Mutating a minibinder against a BFN domain-containing protein

The target was the BFN domain-containing protein from Calditerrivibrio nitroreducens.

Target sequence: MRQFKVKCVVKDPFISSYKVILESIDDSTLLPLPVGPFEAEAIFYVLSSLKKPRPMTYDLMTNILRQLGDVTVNRMFIDTFDDGIFTAKLELNHSGNTLIIDCRPSDGIALSLRMNYPIFIDEHVVQRKKCVSKSCLNEHEKALLEQILMDQEVTYL

Starting binder sequence: QKKLSKSEVEKALEKLMKRFMQKMEIMLSLLAEKLEEAEEESEEEGEEVDEEEFEEIIEYYEDMFTLLFMNFQDQFKRIMKQLQ

Predicted complex (target, then binder):
Amino acid sequence: MRQFKVKCVVKDPFISSYKVILESIDDSTLLPLPVGPFEAEAIFYVLSSLKKPRPMTYDLMTNILRQLGDVTVNRMFIDTFDDGIFTAKLELNHSGNTLIIDCRPSDGIALSLRMNYPIFIDEHVVQRKKCVSKSCLNEHEKALLEQILMDQEVTYL
Amino acid sequence: QKKLSKSEVEKALEKLMKRFMQKMEIMLSLLAEKLEEAEEESEEEGEEVDEEEFEEIIEYYEDMFTLLFMNFQDQFKRIMKQLQ
Repeated sequence: MRQFKVKCVVKDPFISSYKVILESIDDSTLLPLPVGPFEAEAIFYVLSSLKKPRPMTYDLMTNILRQLGDVTVNRMFIDTFDDGIFTAKLELNHSGNTLIIDCRPSDGIALSLRMNYPIFIDEHVVQRKKCVSKSCLNEHEKALLEQILMDQEVTYL
Repeated sequence: QKKLSKSEVEKALEKLMKRFMQKMEIMLSLLAEKLEEAEEESEEEGEEVDEEEFEEIIEYYEDMFTLLFMNFQDQFKRIMKQLQ
């Protein structure tokens, strides 16, 4: 499993969808994940150090877990990407027992920013997202795309 | 940090937009080319186009477009912070 951190939230203006961008702590690999507008807002607020006057749903969930006192969240991990859908799980400790709970990646990410647990992604999921196995991009295509994405214009700086 | 006039910011944003559009055109061309290659390969083998393969190509390029928008957004914000 590879560890990722939350980098940012992006709204794609062409398809009117939100993505959260995860970044690997080891090699700066970037993985976009689809999120709904509510989850995107919740993630954006923590990343921007903004607070609403009333708790959001994830703030309430965090407060409940903290008040119980005998529950800790160890990590979130994404173990499957199939048919365009990521499957995630939360690993909890409750009174010394390990529990695994299915969750949406967007929810686990929003909670991770509030509770400060790490996010992991299975290596085969990472490779599936970086490599289109049956339609394989050739090395020339991959190099051109990387050049386009890494090209940063220096203007007036 | 250097501060820029309104006119200088406008020029920087125009250059940024032009380069973004050029990168978009290149990525769209690559996507179209890859989909056409997949279709041609199936025809040569006498097989129907694999919908799963098309979806994989589209998903991959959707991720690439998302990353391009992230880079554009970051650069846009940096230029705007320099406005006097």

Every structure here, and every gain, loss or tie in binding, was computed rather than measured.

The first variant, E62K+M64F, was predicted to bind worse than the incumbent, the best design so far and at this point the starting one. On the binder's second helix, E62 had rested against target I15 and formed a salt bridge with target K19, while M64 only grazed target L145 and L149. The variant could not be placed reliably on the target. A lysine facing K19 would turn attraction into repulsion, but the bulkier F64 may also have interfered.

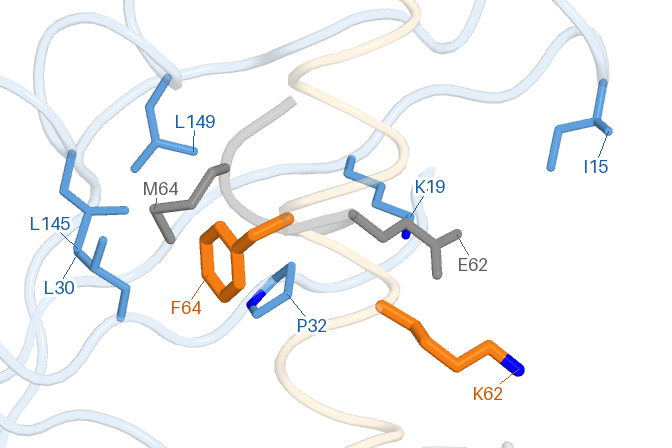
E62K+M64F near target I15, K19, L145 and L149, with old side chains gray, new ones orange and target residues blue. Throughout, dashed lines are the polar contacts of just the one model drawn; the text counts only contacts that most of the models share.

M27E+F69Y seemed to diminish predicted affinity and gave no trustworthy bound structure. Binder M27, on the first helix, had nestled among target L145, I148 and L149, and binder F69 had lain against target D12 and P13. Burying a carboxylate among aliphatic side chains is costly, so M27E was the likelier cause, although it was not tested alone.

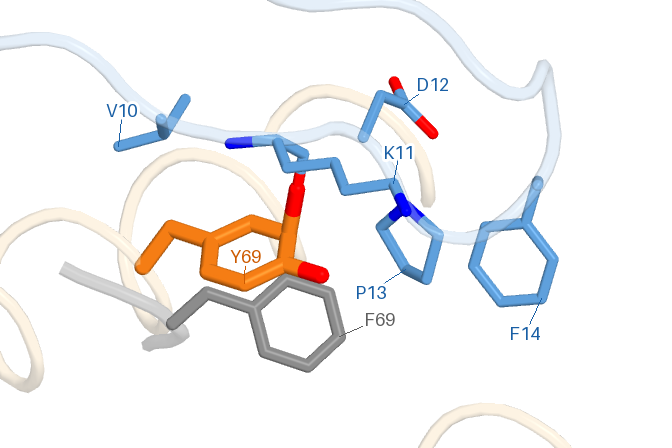
F69Y beside target residues V10 through F14.

For Y61Q+N71Q, the calculation gave weaker binding and again an uncertain pose. Binder Y61 had covered target L145, and binder N71 had hydrogen-bonded to the backbone of target L149. Glutamine offers less nonpolar surface than tyrosine and reaches one carbon farther than asparagine, so either contact might have suffered.

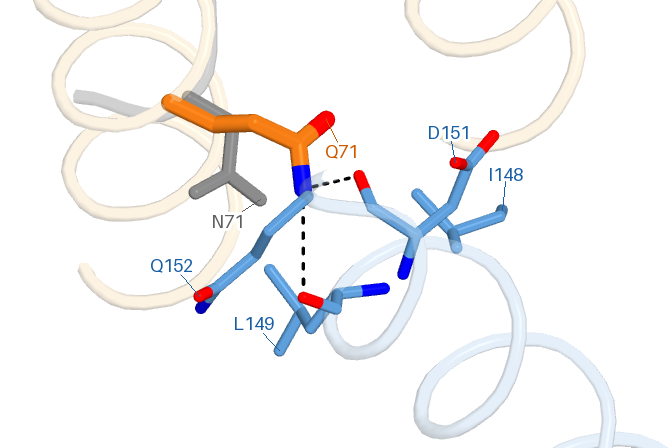
N71Q near target I148, L149, D151 and Q152.

The L30Q variant was expected to associate with the target about as readily as the incumbent, which stayed in place. Binder L30 had touched target L144 and L145, whereas glutamine kept only L145. Small contacts appeared elsewhere, including binder K2 against target L157. This first-helix position may lie near enough to the edge of the hydrophobic patch to tolerate a neutral polar group.

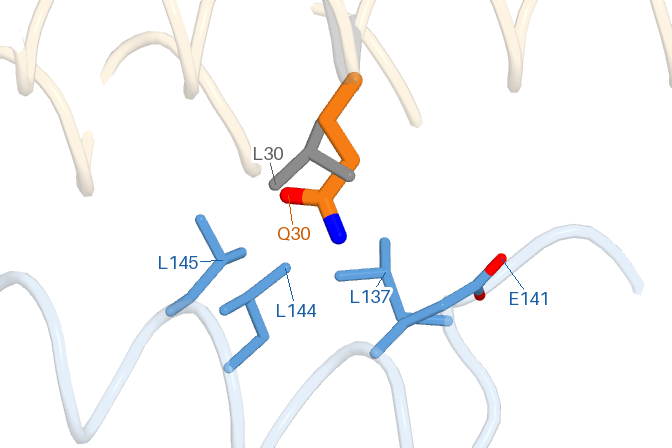
L30Q with target L137, E141, L144 and L145.

According to the prediction, D63A+I79Y bound worse than the incumbent. Binder D63 had sat against target P32 and formed a salt bridge with target K129, while binder I79 only brushed target T155. No dependable pose emerged. Alanine cannot pair with lysine, which offered a plausible explanation, but an effect of the larger Y79 could not be excluded.

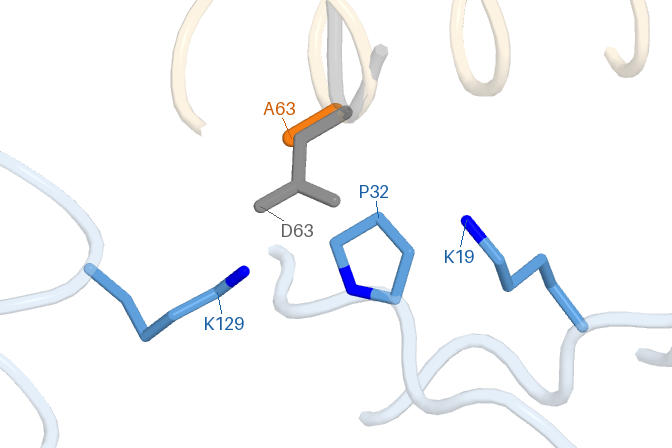
D63A laid onto the earlier design's pose, with target K19, P32 and K129.

M24R appeared to enhance affinity in the model and became the incumbent. Methionine at this first-helix position had leaned on target F14. Arginine kept that contact and added a salt bridge to target D12. Its long stem and charged tip seemed well suited to a loop that presents an aromatic ring next to an acid. Nearby, binder T66 traded target P32 for V10, and binder F69 reached target K11.

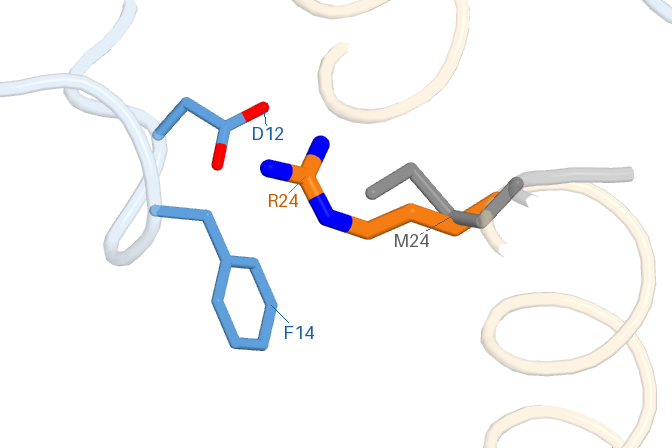
M24R beside target D12 and F14.

Computed binding was essentially unaltered for Y60L+Y61M, and the pair was not kept. Both binder tyrosines had contacted target L137 and L145. Leucine at 60 retained only L137, and methionine at 61 made no lasting contact. The thinner packing did not explain the tie, but it suggested that neither tyrosine was indispensable.

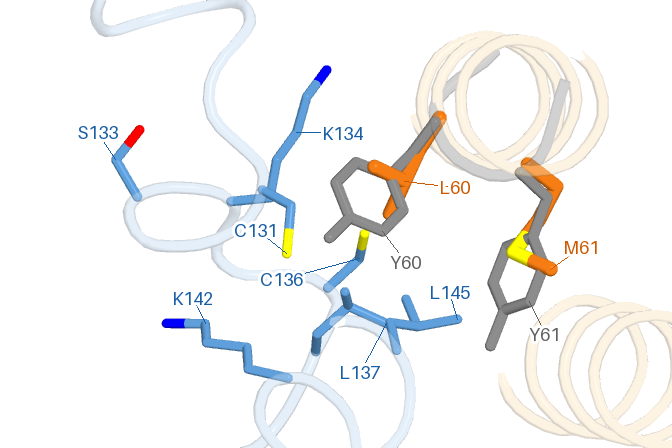
Y60L+Y61M near target S133, C136, L137 and L145.

The target was predicted to accept the Q1H variant as readily as the incumbent, so Q1 remained. Neither side chain at the binder's N-terminus made steady contact with the target. A new contact between binder E56 and target C136 brought no evident benefit.

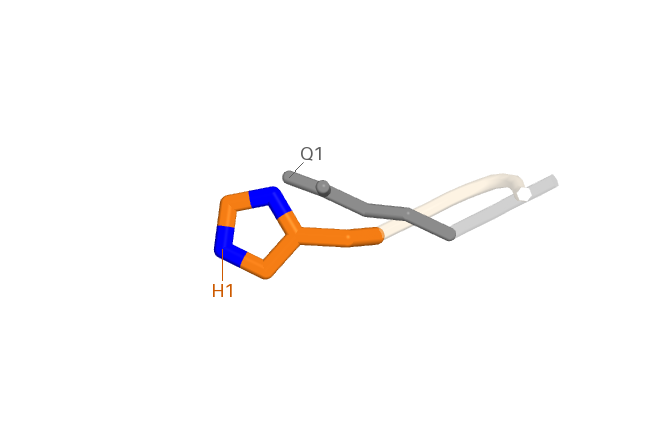
Q1H, with no target residue close enough to be drawn.

K15Q+Y60F was predicted to bind better than the incumbent and replaced it. Binder position 15 had no stable target contact before or after. At position 60, phenylalanine kept tyrosine's contacts with target L137 and L145 and added S133, C136 and Y156. Binder M64 and L67 also reached Y156, although binder K34 lost a hydrogen bond to the backbone of target C136. Shedding the hydroxyl may have let the ring settle more snugly, but a contribution from K15Q remained possible.

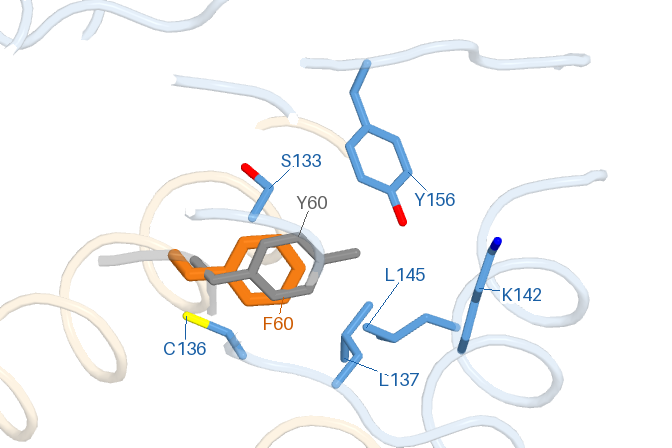
Y60F among target S133, C136, L137, L145 and Y156.

T66A+L67I seemed to raise predicted affinity, and both mutations were carried forward. On the binder's second helix, T66 had touched target V10 and K19, and alanine kept only K19. Isoleucine at 67 preserved leucine's contacts with target L30, P32 and Y156 and added V154, while binder M70 lost target V10. Alanine favors a helix more than threonine does, and isoleucine may have fitted the nonpolar surface better. The two effects could not be separated.

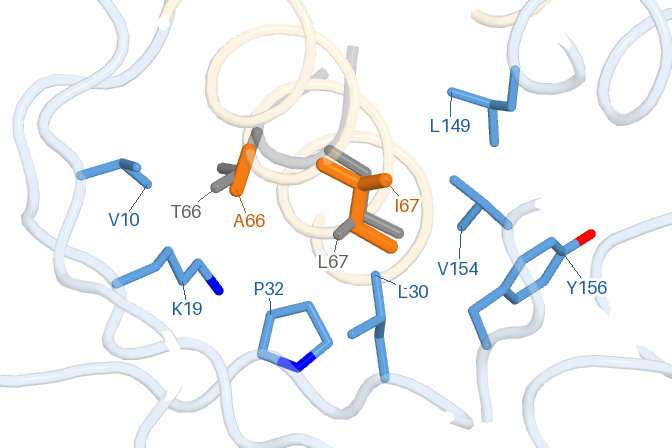
T66A+L67I with target V10, K19, L30, P32, V154 and Y156.

For K11R, the calculation gave unchanged binding, and the incumbent stood. Neither lysine nor arginine at this first-helix position engaged the target steadily, and the exchange preserved the binder's charge.

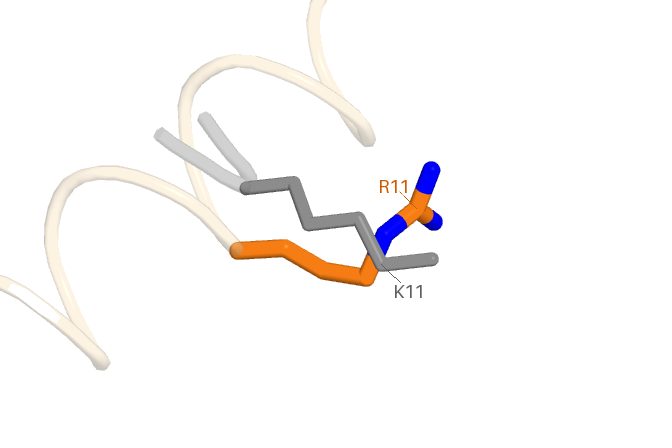
K11R, with no target residue near enough to be shown.

The F60L+D74N variant was expected to associate less readily than the incumbent and was dropped. Leucine at binder position 60 still touched target S133, C136 and L137, but lost L145 and Y156. Binder position 74 merely exchanged a glancing contact with target Q152 for one with K7. Elsewhere, binder M27 lost target L145, and binder K23 lost its salt bridge to target D151. Leucine had earlier tied with tyrosine, in the company of Y61M, so both results fitted a preference for phenylalanine in particular, though neither isolated it.

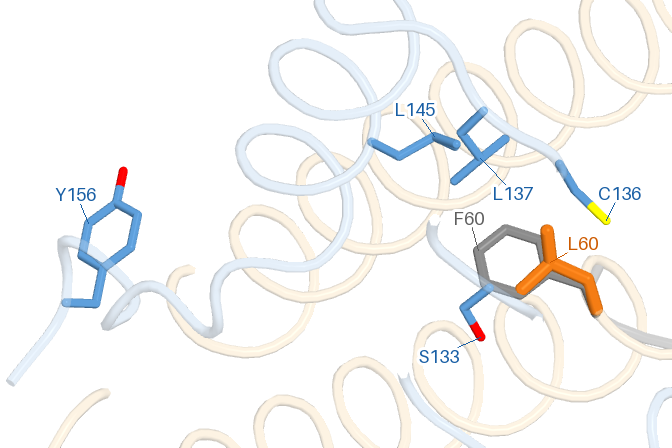
F60L among target S133, C136, L137, L145 and Y156.

According to the prediction, I26M bound no differently from the incumbent, and it was not adopted. Isoleucine on the binder's first helix had spanned target L144 and I148, while methionine touched only I148. As with L30Q, giving up a contact with L144 seemed to cost little.

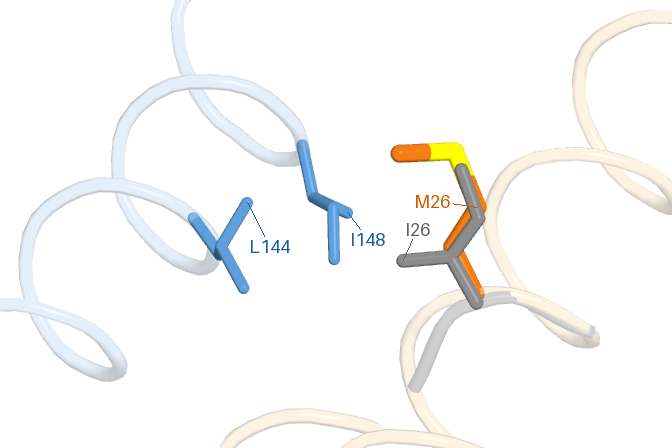
I26M beside target L144 and I148.

R24M+I26V appeared to reduce predicted affinity sharply and was discarded. Methionine at binder position 24 kept target F14 but gave up the salt bridge to D12. Valine at 26 kept target I148 and lost L144. Binder K23 also lost a hydrogen bond to the backbone of I148, and binder F60 slipped off target Y156. Since M24R had helped alone and I26M had lost L144 harmlessly, the missing salt bridge was the leading suspect, though the shorter valine may have deepened the loss.

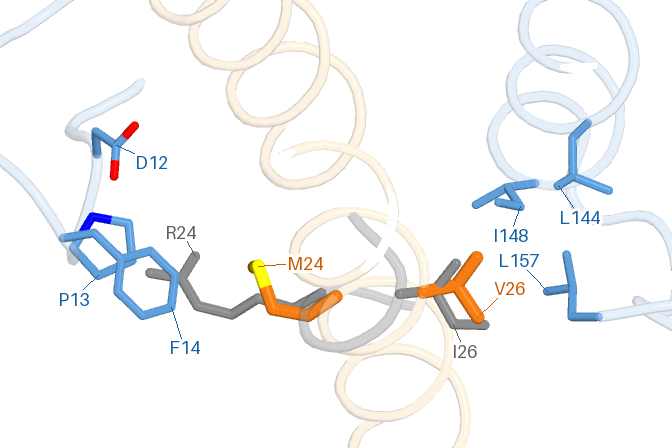
R24M+I26V near target D12, P13, F14, L144 and I148.

Tighter binding was computed for E8Q+F20Y, which became the incumbent. Both positions lie on the binder's first helix. Position 8 made no steady target contact in either form, and tyrosine at 20 just reached target P13 and F14, which phenylalanine had not engaged. Binder L30 regained target L145, while binder M64 lost it and binder F69 lost target K11. These small shifts did not clearly explain the gain or assign it to either mutation.

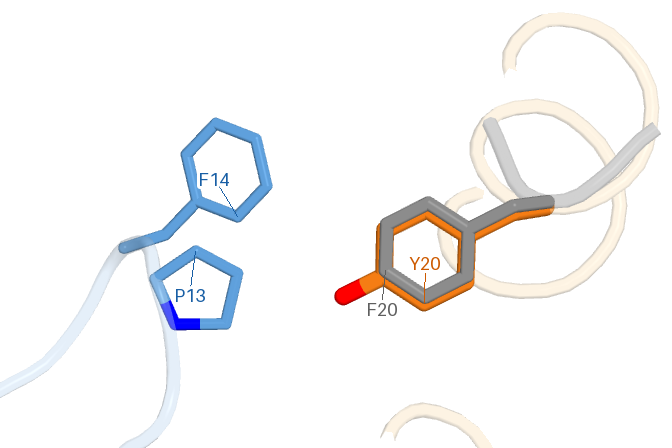
F20Y near target P13 and F14.

That variant was the best overall, carrying E8Q+K15Q+F20Y+M24R+Y60F+T66A+L67I. Its interface was modelled with confidence, and it was predicted to bind far better than the starting design.

Final binder sequence: QKKLSKSQVEKALEQLMKRYMQKREIMLSLLAEKLEEAEEESEEEGEEVDEEEFEEIIEFYEDMFAILFMNFQDQFKRIMKQLQ

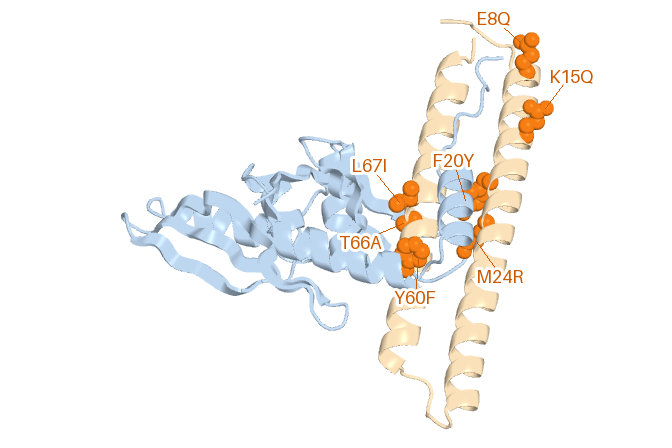
The whole final complex, with the target pale blue, the binder pale orange and side chains that differ from the start as orange spheres.

Taken together, the predictions favored a hydrophobic face bordered by matched charges. The best-supported choice was arginine at binder position 24, which lay against target F14 and paired with D12. Phenylalanine was preferred at binder position 60, against target C136, L137 and L145, and nonpolar M27 covered target L145 and L149. Binder I67 suited target L30 and P32, with a small alanine beside it at 66, while binder F69 and M70 covered target V10, P13 and I21. The acids at binder positions 62 and 63 paired with target K19 and K129, and binder N71 reached the backbone of target L149. Evidence for these latter choices came from paired mutations or from contacts alone. Binder Q8, Q15 and Y20 arrived in favorable variants without a clear role.

The predictions argued against removing R24 and, more tentatively, against placing a charge at 27, removing the acids at 62 and 63, shrinking F60 to leucine, or putting glutamine at both 61 and 71. Binder positions 1, 11, 26 and 30 tolerated the single mutations tried there but gained nothing from them.